A binder for this site has to deal with mixed chemistry. The target, a DUF4384 domain-containing protein from Nostocales, presents strands and loops in which aromatic and other nonpolar side chains lie among acids, serines and amides. Covering nonpolar surface is generally favorable, but any polar group that loses its water along the way needs a new partner.

Target sequence: MNQRSIIASPEGISRAKAALARQNFNQKIFAEKIGFAYSTVNNFFTGKPIYRTKFEEICKFLDLDWQDIVAQSVEEETENLTPLDKLWQQLQTLGSPTEKMGVVLVKEKTLGWNWQTPNPYEKSVRVGNCIQFEVNFDNPGYLLLLQKDTSGEVWCFCPSCFASQPYLNAGKTILPQEGSSMRAFPIEGTPGQEEILAVVTKTMPGLDWLPQESDNPLQLEASHLSRLLEYINQTGEYQVLYTQYMITE

The starting design is a helical minibinder of 64 residues: NILEVLAAALERGLSFEEGVEILEYFLRNSSPEEFERLKALLFFIHRQHQRNRRRRAERERERQ

Computed backbone of the complex, before any changes:
């Protein structure tokens, strides 16, 4: 199922900028508040294509009717998406957003300050932070955990050397798992949105590309995601869950 | 430290595998645990370098 990209008209952009100013936000703060990539928000305000669902959510947040904002007669195809991006979106359409997994900041051991008010999961983290990723299972299952980074590359973090025991018990699991060479993931790199997708199955997926427990995260190509989609279409018991967070400077 | 040196080398065009070879050579008297930890850190540094290179190339194309 392809999702169309749409653009704001020049008049729509002017109206949206006025609405943003009334709320005393700039685009970077707005992106953090709504939980979207800065590039998505910038594309909206510069008349570049974004997915309709994100377009509608931006307008809803600003108390605007997206139909008054969208450019007339413009239908953007997804031709600017790579095959990898298209397959990633197909995986997302098979699943749902979740609040049962997400990023937790790792506090340095200074002053002995306790985590008095941990939000369940961070919507935004800064370059230079260290994080853990939490996953909560209602039932035991196999976790295939994929990350789409801010550059659009896709990585398999579970299984990997950071998650060498991909079959998880019910309850909370933290990545990097115990026994890993690291206790937390560094947040490094380019600001933007990172997306996390979990495929949960009862048994190990029949995928010939699954990494070994000692391997660094595998960078996935379109062929890997195509094989995953084929597997999911053949199996009767799977769950796809996703979440996202913003990396800021 | 060694990671800062390797990060600079990766920015100049070394592959991840070449960075691991340098790390192996430099740390051959270190414990296996320290080597694996530094290799894991090198993974994240290399991934960030790849992102930066792609971003610079993309911006250059948009200008031309």
């Amino acid at each position: 199922m392809n999702q169309r990209s749409i653009i704001a008209s020049p008049e729509g952009i002017s109206r949206a900028k006025a609405a943003l100013a009334r709320q005393n936000f700039n685009q970077k703060i707005f992106a953090e508040k709504i939980g979207f990539a800065y590039s998505t928000v910038n594309n909206f305000f510069t008349g570049k294509p974004i997915y309709r669902t994100k377009f509608e959510e931006i307008c809803k947040f600003l108390d605007l009717d997206w139909q008054d904002i969208v450019a007339q007669s413009v239908e953007e195809e997804t031709e600017n998406l790579t095959p990898l991006d298209k397959l990633w979106q197909q995986l997302q359409t098979l699943g749902s957003p979740t609040e049962k997994m997400g990023v937790v900041l790792v506090k340095e051991k200074t002053l002995g300050w306790n985590w008095q008010t941990p939000n369940p999961y961070e919507k935004s983290v800064r370059v230079g932070n260290c994080i853990q990723f939490e996953v909560n299972f209602d039932n035991p299952g196999y976790l295939l955990l994929l990350q789409k980074d801010t550059s659009g590359e896709v990585w398999c973090f579970c299984p990997s050397c950071f998650a060498s025991q991909p079959y998880l018990n019910a309850g909370k699991t933290i990545l990097p798992q115990e026994g890993s060479s690291m206790r937390a993931f560094p947040i490094e790199g380019t600001p933007g949105q990172e997306e996390i997708l979990a495929v949960v199955t009862k048994t190990m997926p029949g995928l010939d590309w699954l990494p070994q427990e000692s391997d660094n995260p595998l960078q996935l190509e379109a062929s890997h995601l195509s094989r995953l989609l084929e597997y999911i279409n053949q199996t009767g018991e799977y769950q796809v869950l996703y979440t996202q967070y913003m990396i800021t400077e | 430290n060694i990671l800062e040196v390797l990060a600079a080398a990766l920015e100049r065009g070394l592959s991840f595998e070449e960075g691991v070879e340098i790390l192996e050579y430099f740390l051959r008297n270190s414990s296996p645990e320290e080597f694996e930890r530094l290799k894991a850190l090198l993974f994240f540094i290399h991934r960030q370098h790849q992102r930066n290179r792609r971003r610079r190339a993309e911006r250059e194309r948009e200008r031309q």

All structures and effects on binding described here are computed by a structure prediction model, and none has been measured at the bench. Each step mutates the working design, meaning the best one so far, and is compared with it.

## Step 1: E36R and R37S

Making E36R and R37S together, in the binder's third helix, leaves predicted affinity about level. The pair removes an acid, shifts an arginine back one position and adds a small hydroxyl side chain. Neither version is placed reliably on the target, so there are no contacts to interpret. The starting sequence remains the working design.

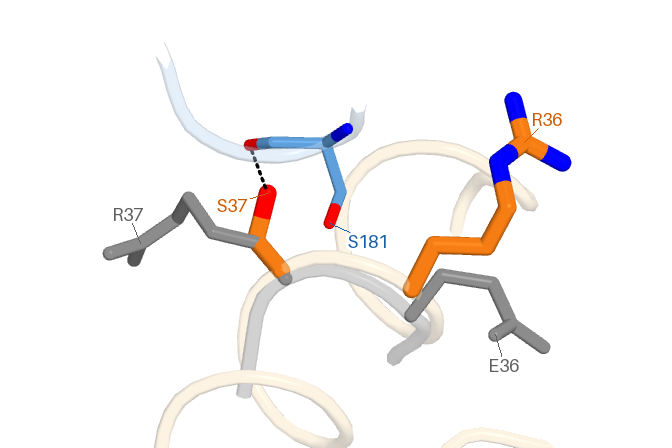
E36R and R37S are shown with target S181, with old side chains in gray, new ones in orange and the target's residues in blue. Each close-up shows one of several predicted models, with close polar atoms joined by dashes; only those that persist from model to model count as bonds in the text.

## Step 2: R47K and Q48I

Farther along helix 3, R47K with Q48I is predicted to impair binding. Lysine keeps the positive charge but lacks arginine's flat, hydrogen-bonding guanidinium group, and isoleucine replaces a polar amide with a branched hydrocarbon. Either loss could matter, but the binding mode is uncertain both before and after. Both mutations are dropped.

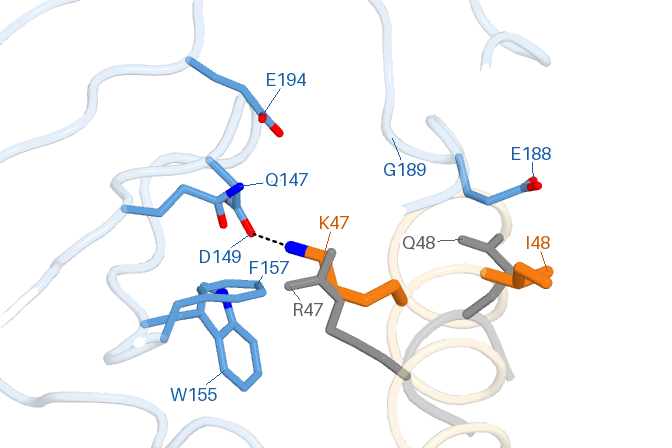
R47K and Q48I are shown with target residues including Q147, W155, E188 and G189.

## Step 3: F43E, F44M and R47S

With F43E, F44M and R47S, predicted affinity falls. The middle of helix 3 loses its paired aromatic rings and an arginine while gaining an acid, which plausibly leaves less surface suited to burial. No dependable arrangement of the complex is available to check this, and the three effects cannot be separated. The working design is unchanged.

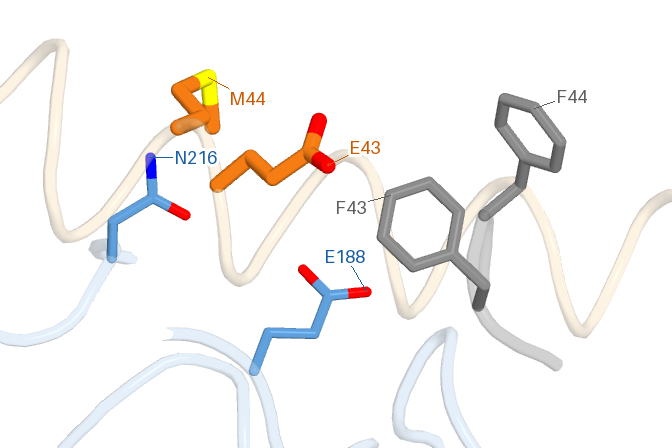
F44M and F43E appear with target E188 and N216, with the old binder laid onto the new pose.

## Step 4: F44L

The single helix 3 mutation F44L is inferior by the score. Leucine is hydrophobic and favors helices, so the result suggests that the size or flat ring of phenylalanine matters here. The binder's placement is still unresolved, and no particular contact can be blamed. F44 stays.

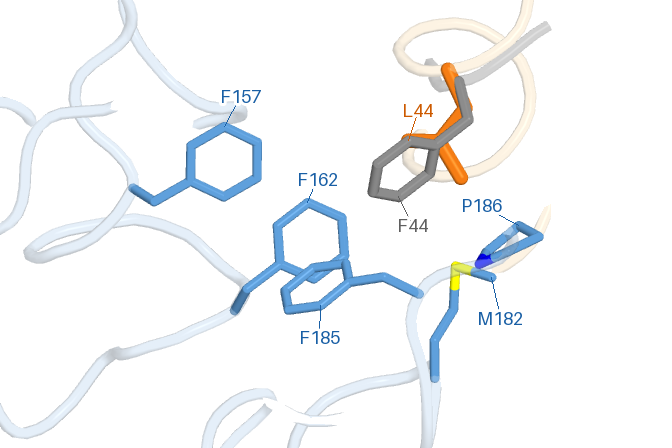
F44L is drawn with target F157, F162, M182, F185 and P186.

## Step 5: A40Q

A40Q, also in helix 3, is predicted to improve binding. For the first time, the binder takes up a well-defined position. Its Q40 rests against target C161, F162 and M182, and hydrogen bonds to target S180 and the backbone of M182.

Glutamine seems to suit this mixed patch because its methylene groups can cover nonpolar atoms while its amide pairs with polar groups in the loop. Alanine's methyl offers neither the reach nor the hydrogen bonding. A40Q enters the working design.

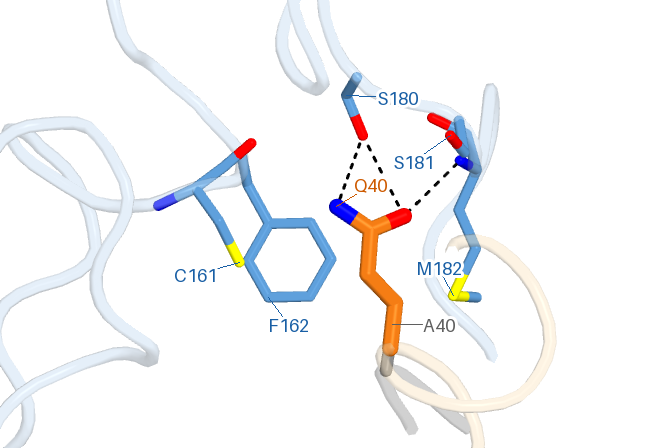
A40Q is shown with target C161, F162, S180, S181 and M182.

## Step 6: R47F

On making R47F, predicted affinity falls steeply. In the working design, R47 extends from helix 3 to lie against target W155, hydrogen bond to Q147 and form a salt bridge with E188. With phenylalanine there, the model can no longer place the binder with confidence. A phenyl ring could in principle meet the tryptophan, but it cannot serve the amide or the acid, so arginine's polar end is probably important. R47 is retained.

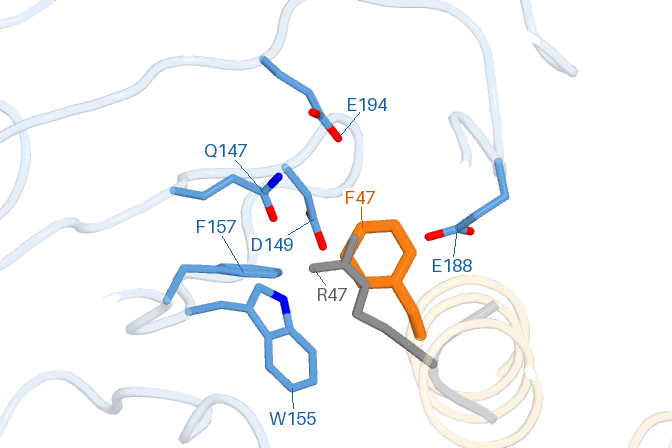
R47F is laid onto the earlier design's pose, with target residues including Q147, W155 and E188.

## Step 7: Q40M and F43G

Combining Q40M with F43G in helix 3 gives a design that is far inferior by the score. Beforehand, binder Q40 is hydrogen bonded to the target loop around S180, and binder F43 sits against target W155, N216 and P217. Afterward, the docking is uncertain. Methionine cannot reproduce the amide's hydrogen bonds, while glycine removes the ring entirely and tends to loosen a helix. Either could account for the decline, and neither is kept.

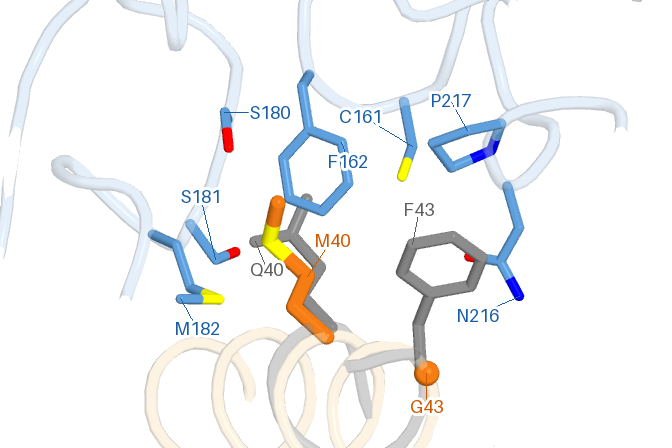
Q40M and F43G are overlaid on the earlier design's pose, with target residues including F162, S180, M182, N216 and P217.

## Step 8: F16Y, K39R and A57E

With F16Y in helix 2 and K39R and A57E in helix 3, predicted affinity rises sharply. Binder F16 simply leans on target N216, whereas Y16, with its added hydroxyl, hydrogen bonds to it. Binder K39 has no lasting contact, but R39 also hydrogen bonds to N216. Position 57 makes no consistent contact as either alanine or glutamate. Elsewhere, binder E36 now meets target S181, and binder R37 meets target M182.

Engaging the asparagine from both helices may steady this part of the interface, though the gain cannot be assigned to any one mutation. All three are carried forward.

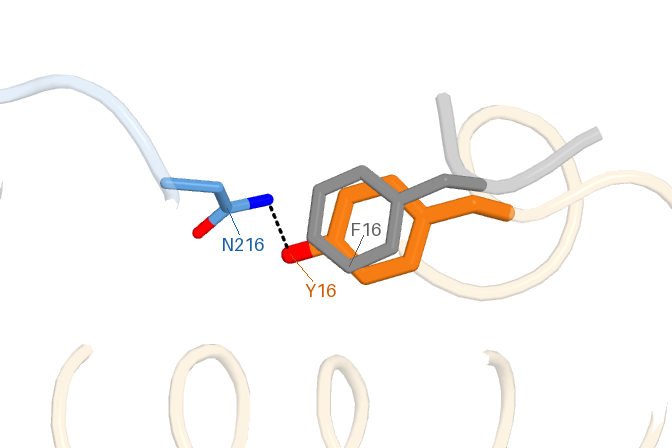
F16Y is shown with target N216.

## Step 9: R37L

R37L, in helix 3, is predicted to impair binding severely. Leucine touches the same target residues as arginine, S181 and M182, and the differences appear elsewhere. Binder Y16 loses its hydrogen bond to target N216, binder R39 and Q40 gain hydrogen bonds to the target backbone at S214 and S181 respectively, and binder F43 reaches target F157. The lost tyrosine bond may contribute, but these mixed changes do not explain so large a drop. The working design keeps R37.

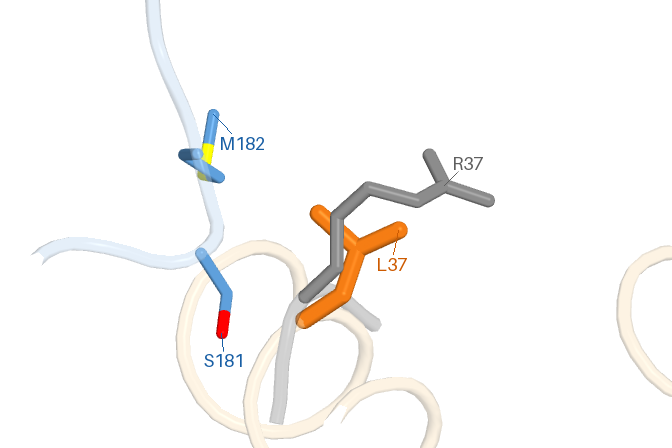
R37L is drawn with target S181 and M182.

## Step 10: F43M and R54M

The helix 3 pair F43M and R54M is much inferior by the score. The mutations remove the ring that lies against target W155, N216 and P217, along with the charge that forms a salt bridge to target E153, and the variant has no trustworthy position on the target. Flexible, neutral methionine is probably a poor substitute for at least one of these, but the step does not show which. Both are discarded.

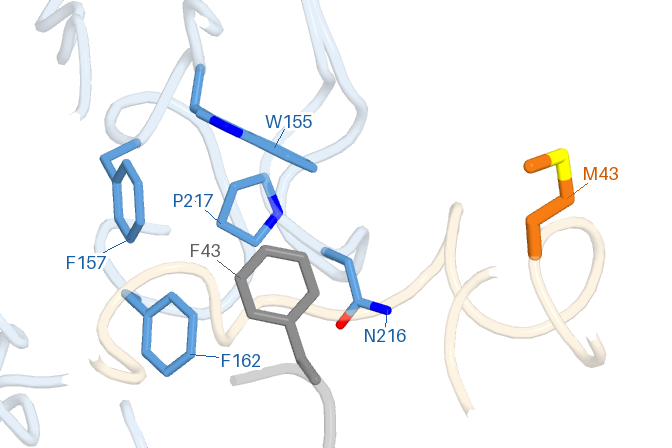
F43M is laid onto the earlier design's pose, with target W155, F157, F162, N216 and P217.

## Step 11: F43W

F43W makes little difference to predicted affinity. The larger indole keeps the contacts with target W155, N216 and P217 and extends to F157 and F162. Meanwhile, binder R37 loses touch with target M182, and binder Q40 loses its hydrogen bond to target S180. There appears to be room for a bigger aromatic group, with the extra packing perhaps offset by losses along the helix. F43 remains in the working design.

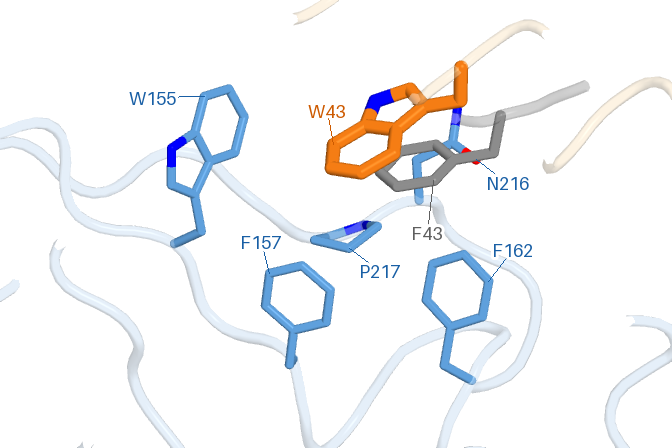
F43W is shown with target W155, F157, F162, N216 and P217.

## Step 12: F43L and F44Y

When F43L is paired with F44Y, predicted affinity falls a long way. In the working design, binder F43 covers target W155, N216 and P217, while binder F44 nestles among target F157, F162, M182, F185, P186 and E188. The variant no longer docks in a well-defined way. Leucine gives up an aromatic face, and tyrosine would bring a hydroxyl into largely nonpolar surroundings. Both are reasonable suspects, and both are left behind.

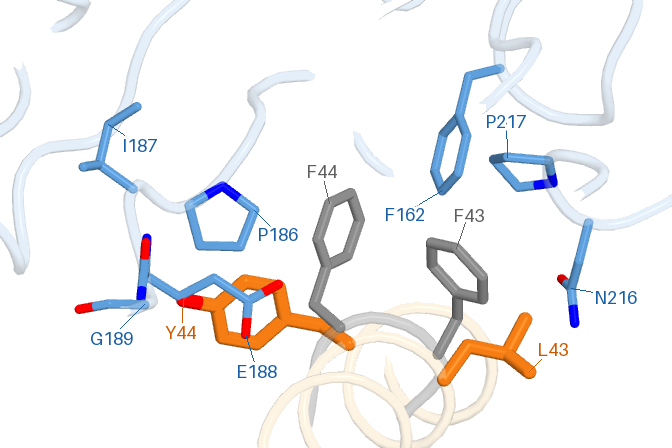
F44Y and F43L are overlaid on the earlier design's pose, with target residues including F162, P186, E188, N216 and P217.

## Step 13: E17D, F43W and N52E

The combination of E17D, F43W and N52E is roughly equal to the working design by the score. Binder positions 17, in helix 2, and 52, in helix 3, have no persistent target partner before or after. W43 again adds target F157 and F162 to its neighbors, and binder Q40 again loses its hydrogen bond to target S180. The repeat supports the idea that tryptophan trades one interaction for another. None of the three is adopted.

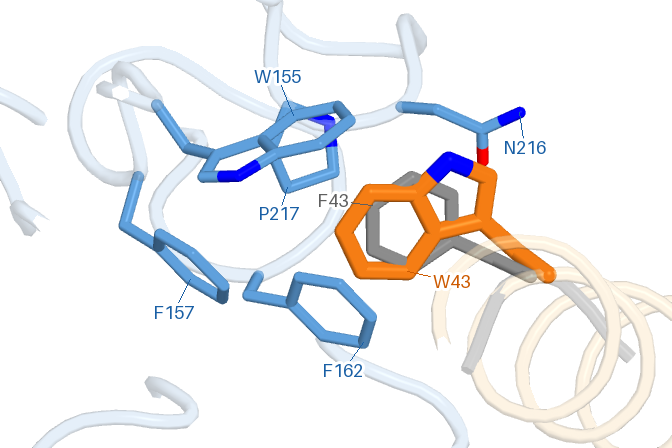
F43W in this variant is drawn with target W155, F157, F162, N216 and P217.

## Step 14: R37L and L41Q

R37L together with L41Q, a turn apart on helix 3, is predicted to improve binding. Their partners do not change: binder position 37 still contacts target S181 and M182, and position 41 still contacts M182. Binder R47 even loses its salt bridge to target E188, so the contacts do not account for the gain.

Step 9 tests R37L alone on the same working design, with a much poorer prediction, so L41Q makes the difference when L37 is present. Perhaps this part of the helix does best with one nonpolar and one polar side chain in place of two leucines. L41Q alone is untested, and the mutations are carried forward together.

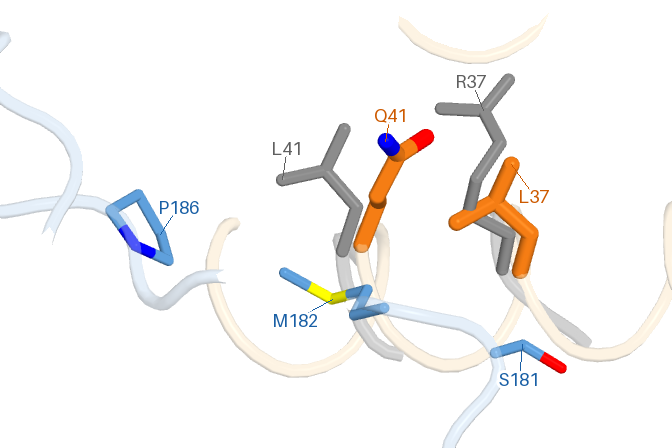
R37L and L41Q are shown with target S181, M182 and P186.

## Step 15: F26Y and R55A

After F26Y and R55A, predicted affinity is essentially unchanged. Binder position 26, in helix 2, has no regular contact with the target with either ring. In helix 3, alanine removes the hydrogen bond from binder R55 to target T190. That bond seems to contribute little, unless F26Y compensates for it. The working design stays as it is.

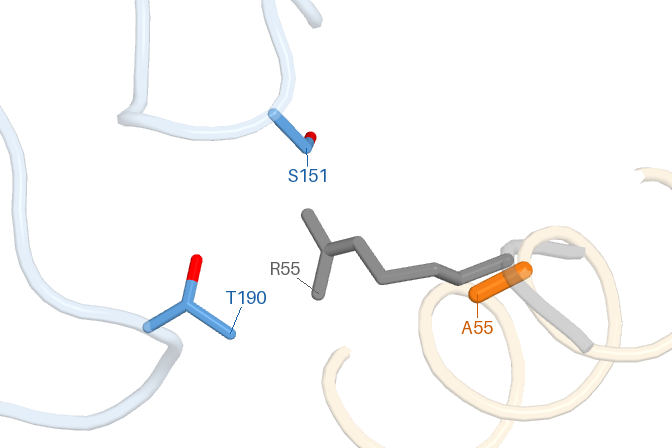
R55A is drawn with target S151 and T190.

## The resulting design

The best design overall comes from step 14 and carries F16Y, R37L, K39R, A40Q, L41Q and A57E. It is far superior to the start by the score, and its interface is predicted with confidence.

Final sequence: NILEVLAAALERGLSYEEGVEILEYFLRNSSPEEFELLRQQLFFIHRQHQRNRRRREERERERQ

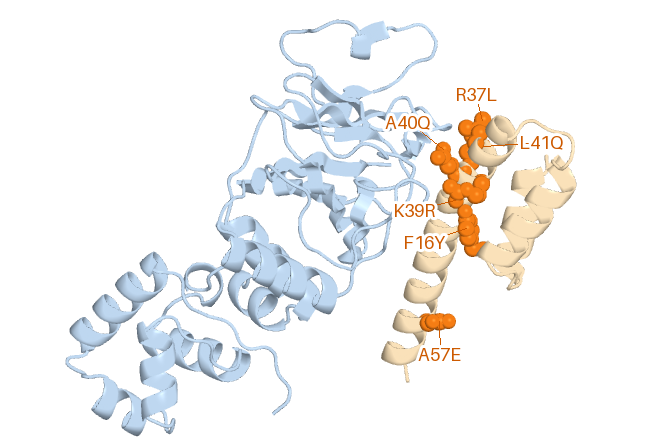
The whole final complex is shown with the target in pale blue, the binder in pale orange and side chains that differ from the start as orange spheres.

## What this target wants from a binder

The predictions favor an interface carried mainly by helix 3, with an aromatic center flanked by polar side chains. Binder F44 occupies the nonpolar patch around target F157, F162 and F185, and every variant that replaces it fares worse. Binder position 43, against target W155 and P217, accepts phenylalanine or tryptophan about equally. On either side, the favored residues combine packing with hydrogen bonding: glutamine at 40 for target S180 and M182, and arginine at 47 for target Q147 and W155. The salt bridge from R47 to target E188 appears dispensable.

Around this center, the best model has binder Y16 and R39 hydrogen bonding to target N216, and binder Q48 to the backbone of target G189. Binder R51 and R54 pair with the target acids D149 and E153, although none of these five positions is tested alone. Beside target M182, binder L37 is favored with Q41 but not with L41.

The predictions argue against leucine at 44 and phenylalanine at 47. On the weaker evidence of combined mutations, they also argue against removing the ring at 43, losing the amide at 40 or adding a hydroxyl at 44.